Variants of a minibinder against ribosomal RNA large subunit methyltransferase H

The starting design is an 88-residue helical minibinder that lies across helices and adjoining loops of ribosomal RNA large subunit methyltransferase H from Aeromonadales. All structures and binding effects here are computed predictions, not experimental measurements.

Target: MKILVIAVGTKMPSWVNEGINEYVKRMPAHIKLVFKEIEADKRGGRDSEERSMQREGRDIIAAIPKKSLVIALDEHGKEHTSMELAKKIASWQSCSMDITLLIGGPNGLSAECKAMAQELWSLSKLTLPHPLVRVFLAETIYRAWSIDAGLPYHRE

Starting design: MRFFGASEEEVRELMRREVRRLKRLPEGRSVEELADLVAGAAAAYRISLASGRPMRDFLRFALSAAIEELREEGLDDRADRLERARRS

Folding the sequences together gives this model.
């Protein structure tokens, strides 16, 4: 099973990649957690936020693998407990499902990206600093898997 | 101490940038962003209680750093709100 995370933004501090790798290295061999970065639209100033989201959105959509369950991260999406996510991970493994999660730039995901998604998720009811979102997503996926596997990580 | 390879100062700089972003927002926008920040801090704290040690240590330090940066910028009311959210 592959879990691909497509995230907007390429100039992340080194601790972001270190945080992601902390959880990627802990994943079992049969679950490949991979992050792919999309370059953020740097057209500041007079360009509308909508045009920037649309350009980023086209790049995101082009990167989505065929036959993938697409999940968009959105603050208005559904929150899941770690136990609910553990059940989803188990179900995906049994169905041989590949998963693609989308993380937008500072202005969010385009409407076109959200329309591609079969599910909208919220990691938190609240806004997180953008660099933290990636590390927290990696931790959330690992934590959910570790609970399903009976590992004590969440109690450490 | 390091957090996912980041130094304490790198985490403080992250929080400093977020606090300065809040101060640059228009007055009405700043009120909405403050409410989001307080609730985000509460969520981060609750997540730290459920997370294993690397993430837990990071989130707890980052929350403390955010409170300090709010006070450094003269936003004591907002800092007090985050401290109360942490204790809830």
């Amino acid at each position: 099973m592959k879990i691909l995370v497509i995230a907007v933004g390429t100039k992340m501090p080194s601790w972001v990649n270190e945080g992601i790798n902390e959880y990627v290295k802990r994943m079992p061999a049969h679950i490949k957690l991979v992050f792919k970065e999309i370059e953020a639209d740097k057209r500041g100033g007079r360009d509308s936020e909508e045009r920037s989201m649309q350009r980023e959105g086209r790049d995101i959509i082009a990167a989505i693998p065929k036959k993938s369950l697409v999940i968009a991260l959105d603050e208005h999406g559904k929150e899941h407990t770690s136990m609910e996510l553990a059940k989803k991970i188990a179900s995906w493994q049994s169905c041989s499902m590949d998963i693609t999660l989308l993380i937008g730039g500072p202005n969010g995901l385009s409407a076109e990206c959200k329309a591609m998604a079969q599910e909208l998720w919220s990691l938190s009811k609240l806004t997180l600093p953008h660099p933290l979102v990636r590390v927290f997503l990696a931790e959330t996926i690992y934590r959910a898997w570790s609970i399903d596997a009976g590992l004590p990580y969440h109690r450490e | 101490m390091r957090f996912f390879g980041a130094s304490e100062e790198e985490v403080r700089e992250l929080m400093r940038r977020e606090v300065r972003r809040l101060k640059r927002l228009p007055e009405g926008r700043s009120v909405e962003e403050l409410a989001d920040l307080v609730a985000g801090a509460a969520a981060a704290y609750r997540i730290s209680l459920a997370s294993g040690r690397p993430m837990r240590d990071f989130l707890r330090f980052a929350l403390s750093a955010a409170i300090e940066e709010l006070r450094e910028e003269g936003l004591d009311d907002r800092a007090d709100r985050l401290e109360r959210a942490r204790r809830s």

Binder Phe4 rests on target Gly19, Glu22, Tyr23 and Val135, while binder Ala6, Leu14 and Phe58 gather around target Trp15. The binder's first helix meets target Pro129, and Ile47, on its second, covers target Phe136. The following loop and third helix hydrogen-bond to target Tyr23, Glu139, Tyr153 and Glu156. This is our initial baseline, and any mutant that outranks the baseline replaces it.

The first mutant, p.Asp36Ala/p.Arg56Leu, ranks lower. In the baseline, binder Asp36 on the second helix only grazes target Thr127, while binder Arg56 on the third hydrogen-bonds to the backbone of target Glu156. Leucine's side chain cannot make that bond, but the mutant has no reliable placement and neither swap can be singled out.

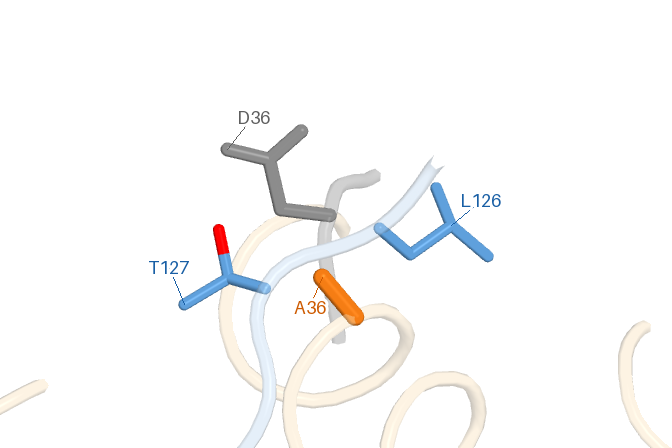
The p.Asp36Ala swap laid onto the baseline pose, with the old side chain gray, the new one orange, and target Leu126 and Thr127 blue. Dashes in these pictures mark polar contacts in a single prediction; the text goes by what most predictions agree on, which may be fewer bonds.

On its own, p.Arg56Tyr comes out behind in the prediction. The docking becomes uncertain, perhaps because a rigid, neutral ring is a poor substitute for a flexible, positive donor reaching the backbone of target Glu156.

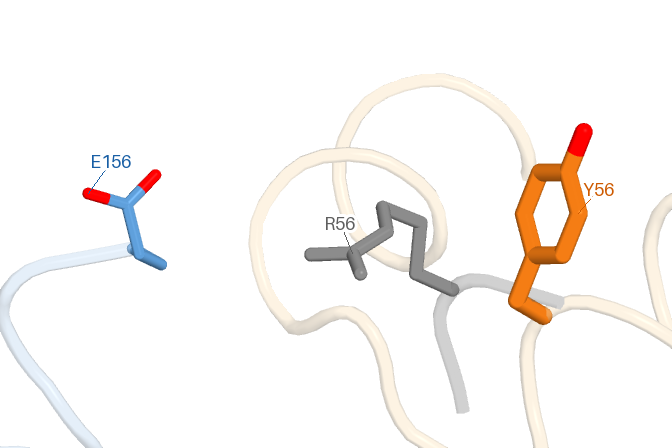
The p.Arg56Tyr swap beside target Glu156.

With p.Phe58Asn, the modelled interface deteriorates. Phe58, on the binder's third helix, lies against target Trp15 and Leu132. A small polar amide probably cannot cover that hydrophobic patch, and the binder finds no settled position.

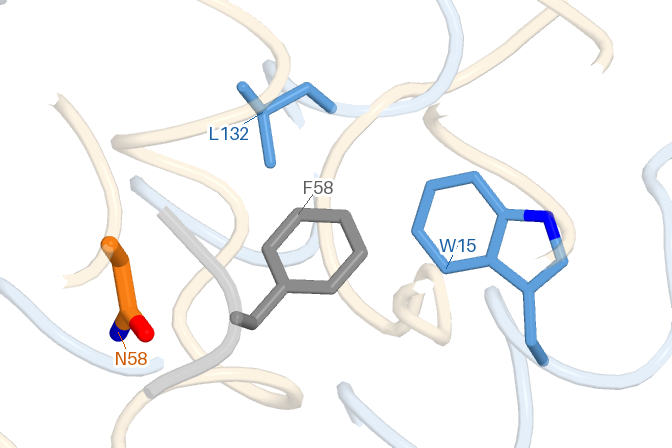
The p.Phe58Asn swap on the baseline pose, with target Trp15 and Leu132.

The p.Glu18Leu swap is computed to be unfavorable. Binder Glu18 leans from the first helix onto target Pro129. Leucine might seem a natural partner for proline, yet the complex becomes uncertain, and that contact does not explain why.

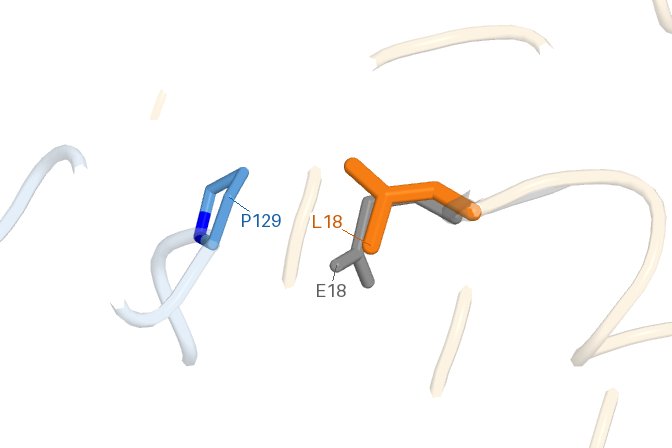
The p.Glu18Leu swap on the baseline pose, near target Pro129.

Next, p.Asp36Ala/p.Phe58Leu is expected to be a weaker binder. Leucine stays hydrophobic but lacks the ring that meets target Trp15 and Leu132. That may matter, although the binder's light touch on target Thr127 is also at stake and no dependable pose emerges.

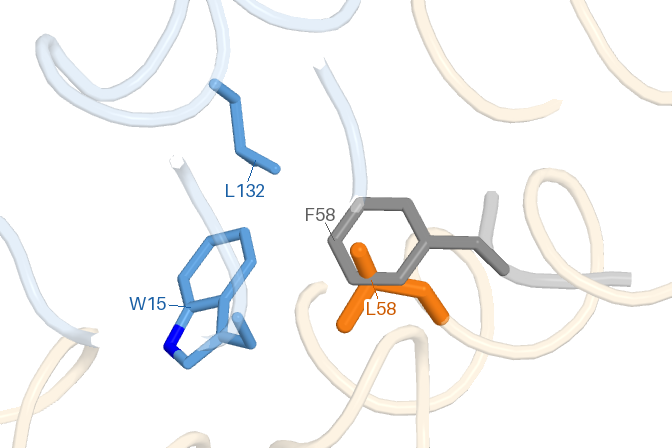
The p.Phe58Leu swap with target Trp15 and Leu132.

With p.Leu59Met, the modelled interface improves greatly. On the binder's third helix, leucine only brushes target Leu132, whereas methionine settles against it, plausibly because an unbranched chain fits differently. Elsewhere, binder Ala44 gains contact with target Phe136 and binder Arg53 with target Glu156, and binder Arg56 adds a hydrogen bond to the backbone of target His154. This mutant becomes the baseline.

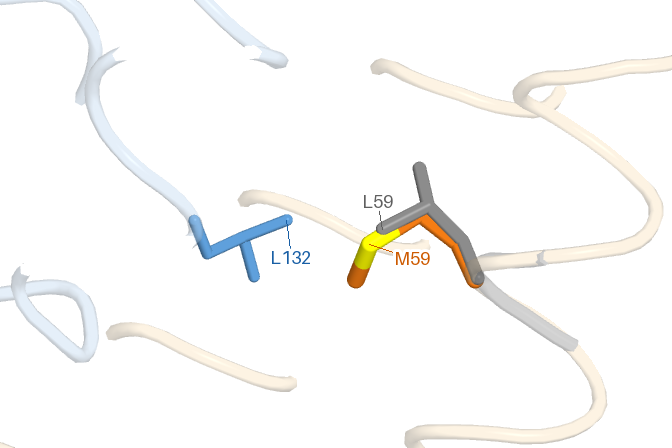
The p.Leu59Met swap beside target Leu132.

The pair p.Phe4Arg/p.Ala6Ile ranks far lower. In the binder's opening loop, it puts a charge where a ring sits against target Tyr23 and Val135, and adds bulk beside target Trp15. Either could account for the loss of a well-defined pose.

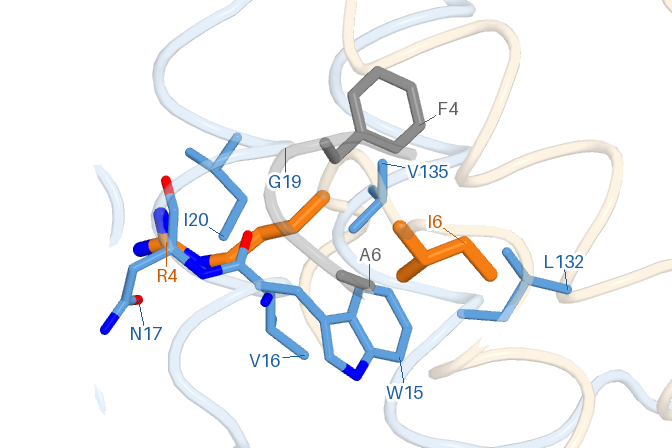
The p.Phe4Arg/p.Ala6Ile swaps on the baseline pose, with target residues including Trp15, Gly19 and Val135.

The p.Val38Ala mutant comes out far behind in the prediction. Neither side chain at this second-helix position touches the target steadily, yet binder Arg56 loses its bond to target His154. The effect is presumably indirect, perhaps through the binder's own packing.

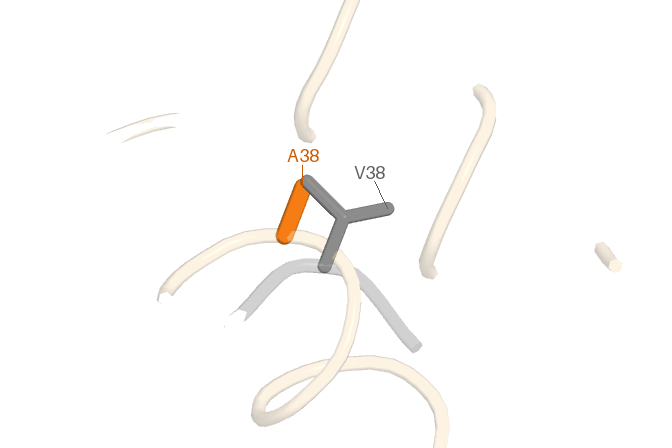
The p.Val38Ala swap, with no target residue close enough to draw.

For p.Met15Arg, the computed effect is strongly unfavorable. Met15, on the binder's first helix, only skims target Pro129 in this baseline, but with arginine the binder cannot be placed reliably. So slight a contact explains little, though a charge may be unwelcome in these nonpolar surroundings.

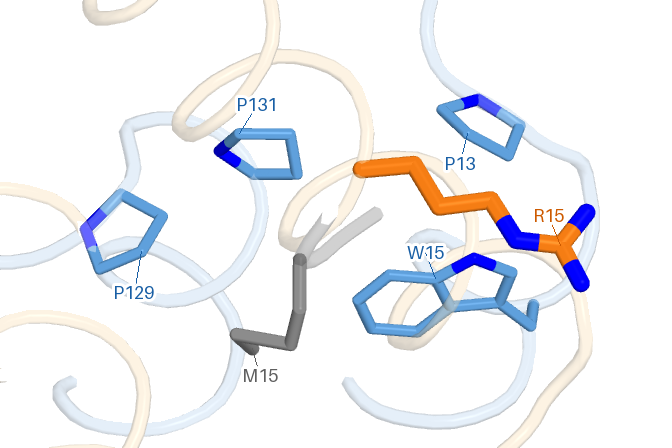
The p.Met15Arg swap on the baseline pose, with target Pro13, Trp15, Pro129 and Pro131.

Combining p.Gly5Tyr/p.Arg29Met makes the modelled interface deteriorate sharply. Gly5, in the binder's opening loop, lightly touches target Trp15 and Glu18, and binder Arg29, on the second helix, forms a salt bridge with target Glu49. Tyrosine may crowd the loop and methionine cannot pair charges, but the uncertain pose leaves their shares unresolved.

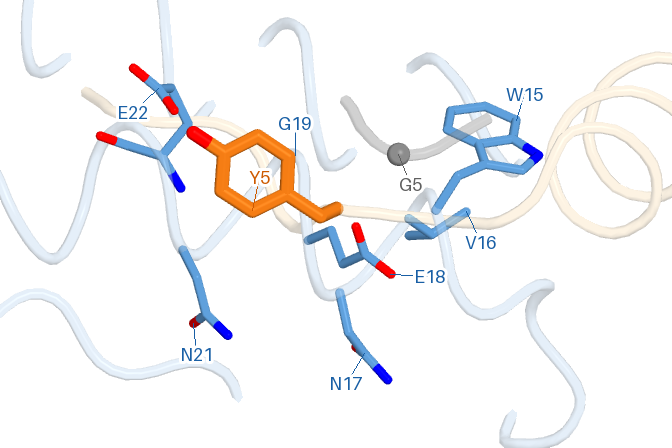
The p.Gly5Tyr swap on the baseline pose, with target residues including Trp15, Glu18 and Glu22.

The p.Glu18Phe mutant is expected to be a much weaker binder. The ring extends the contact from target Pro129 to Thr127 and Leu128, but binder Ala44, Arg53 and Arg56 lose their links to target Phe136, Glu156 and His154, respectively. Extra local packing seems to come at the expense of the wider fit.

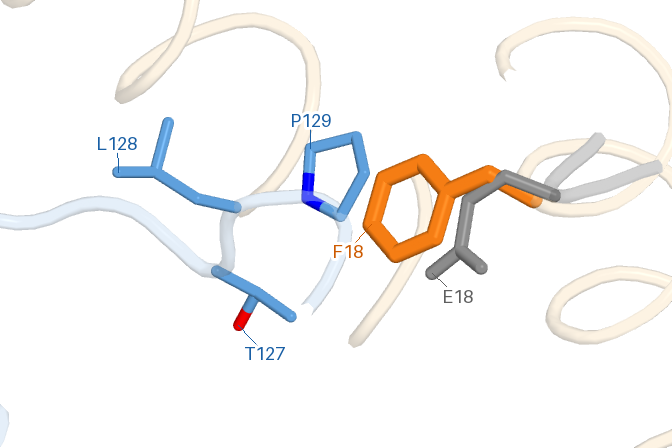
The p.Glu18Phe swap with target Thr127, Leu128 and Pro129.

With p.Arg56Lys, the ranking is essentially unchanged. Lysine keeps the hydrogen bond to the backbone of target Glu156 but not His154. Binder Arg53 gains a backbone hydrogen bond to target Glu156, while binder Ala39 leaves target Leu126. A flexible, positive donor appears sufficient here, and the baseline keeps arginine.

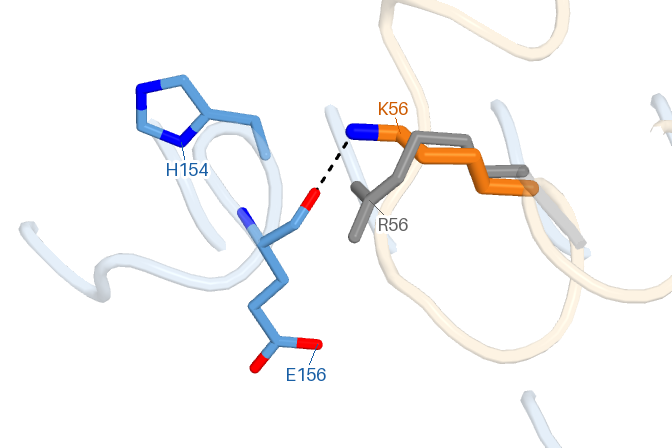
The p.Arg56Lys swap with target His154 and Glu156.

The p.Met55Tyr swap ranks much lower. Met55, on the binder's third helix, nestles among target Val135, Phe136 and Glu139. A broad, rigid ring probably cannot follow the same contour, and the model no longer settles on a binding mode.

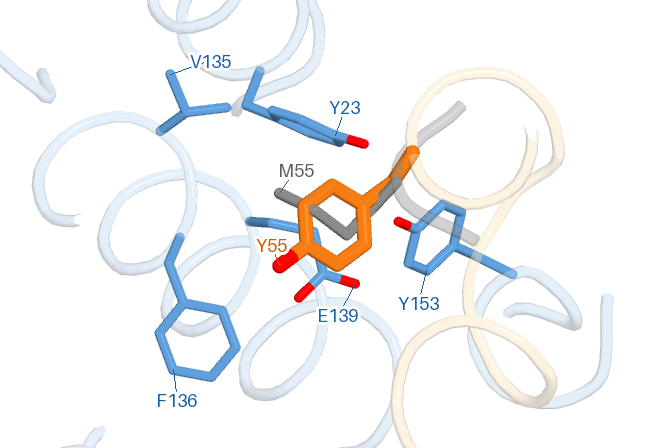
The p.Met55Tyr swap among target Tyr23, Val135, Phe136, Glu139 and Tyr153.

The p.Met59Val mutant comes out ahead in the prediction. Valine gives up methionine's contact with target Leu132 and just reaches target Phe136 as the pose shifts. Binder Phe4, Ala43 and Ile47 gain target Glu18, Leu126 and Ser124, respectively, while binder Ala6, Leu14 and Ala39 lose target Trp15, Pro131 and Leu126. The benefit probably lies in this reseating, and Val59 enters the baseline.

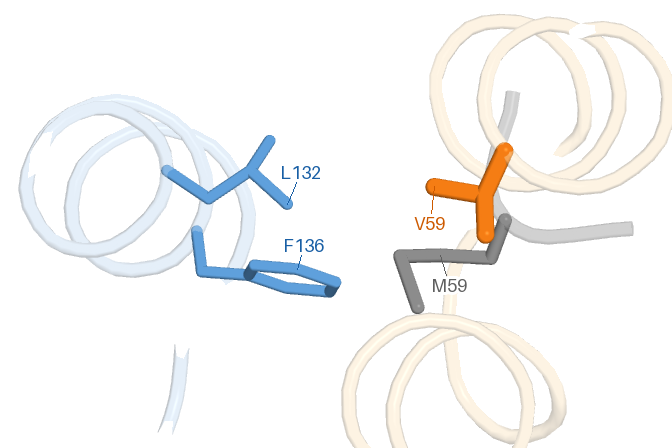
The p.Met59Val swap with target Leu132 and Phe136.

The p.Phe58Trp swap is computed to be highly unfavorable. Binder Phe58 now rests on target Trp15, and with the larger indole no convincing pose remains. Together with the smaller replacements, this suggests a site closely matched to phenylalanine.

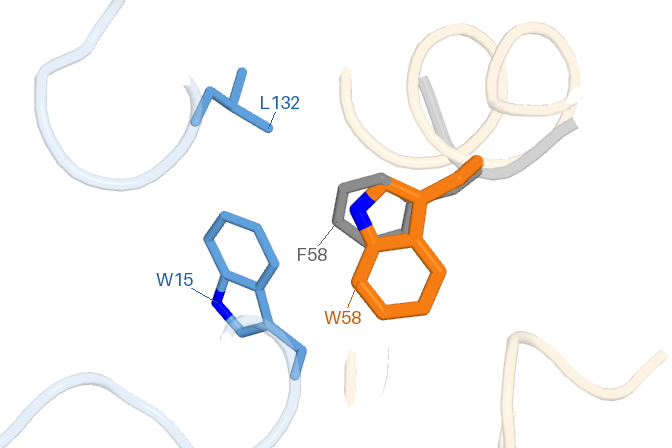
The p.Phe58Trp swap on the baseline pose, with target Trp15 and Leu132.

With p.Phe4Trp/p.Gly40Asn, the design falls far behind in the prediction. Binder Phe4 is bordered by target Glu18, Gly19, Glu22, Tyr23 and Val135, while Gly40 on the binder's second helix grazes target Thr127 and Pro129. Added bulk at either site could be what leaves the docking unresolved.

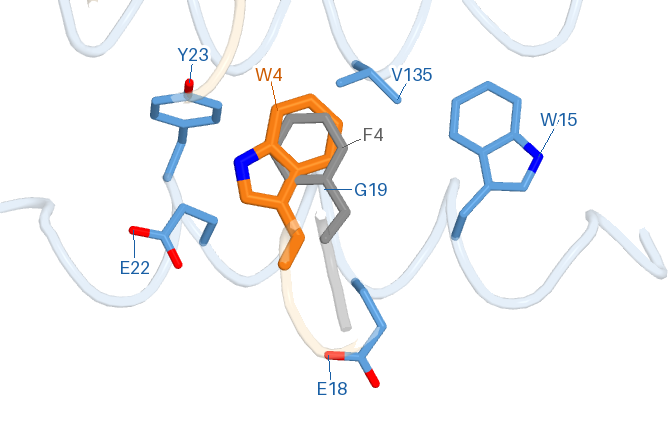
The p.Phe4Trp swap with target residues including Gly19, Glu22, Tyr23 and Val135.

Alone, p.Gly40Ser ranks lower. Serine makes firmer contact with target Pro129 than glycine does, but even a small polar side chain may hinder the helix's close approach to this target loop.

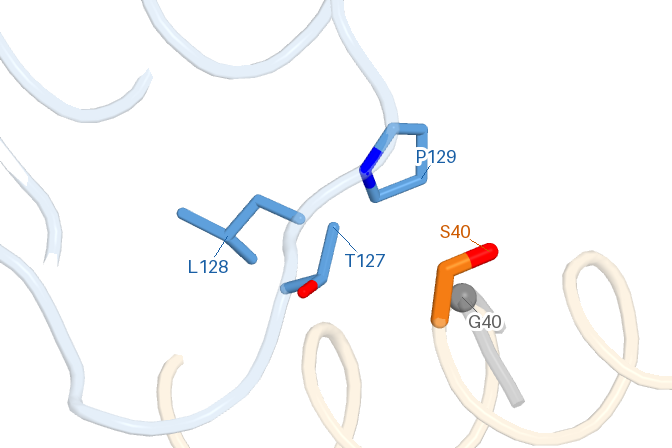
The p.Gly40Ser swap with target Thr127, Leu128 and Pro129.

The p.Val11Leu/p.Ala50Arg mutant ranks higher. On the binder's first helix, Leu11 brushes target Trp15, where valine has no lasting target contact. On the second, Arg50 keeps alanine's backbone hydrogen bond to target Arg143, lies against that residue and adds a hydrogen bond to the backbone of target Leu123. These gains may outweigh having two positive charges close together, though neither swap is tested alone. Both are kept.

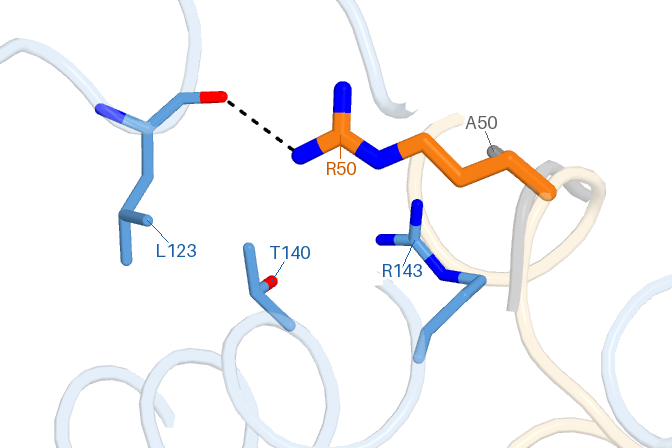
The p.Ala50Arg swap with target Leu123, Thr140 and Arg143.

The best design therefore carries p.Val11Leu/p.Ala50Arg/p.Leu59Val relative to the start. It ranks far higher than the start, and its interface is predicted with confidence.

Final design: MRFFGASEEELRELMRREVRRLKRLPEGRSVEELADLVAGAAAAYRISLRSGRPMRDFVRFALSAAIEELREEGLDDRADRLERARRS

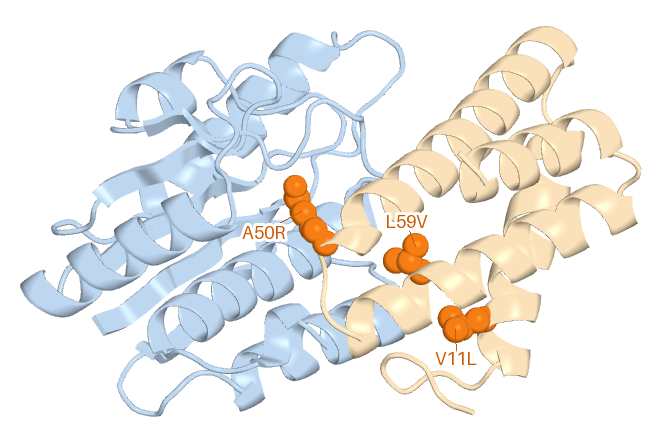
The final complex, with the target pale blue, the binder pale orange and the side chains that differ from the start as orange spheres.

Against this target, the predictions favor a closely fitted hydrophobic center: binder Phe4 against target Tyr23 and Val135, binder Phe58 on target Trp15, and binder Ile47 and Met55 around target Phe136. At binder position 59, valine ranks above methionine and methionine above leucine, apparently through how the whole binder sits. Around that center, they favor hydrogen bonds from binder Ser51 and Gly52 to target Glu139 and Tyr153, and arginine or lysine at binder position 56 reaching the backbone of target Glu156. Binder Leu11 and Arg50 are favored as a pair.

The predictions also favor keeping binder Met15, Glu18, Val38 and Gly40, however modest their contact with the target. They argue against larger rings at binder positions 55 and 58, against polar or charged groups on the hydrophobic patches, and against swaps that merely add contact with the target loop around Pro129.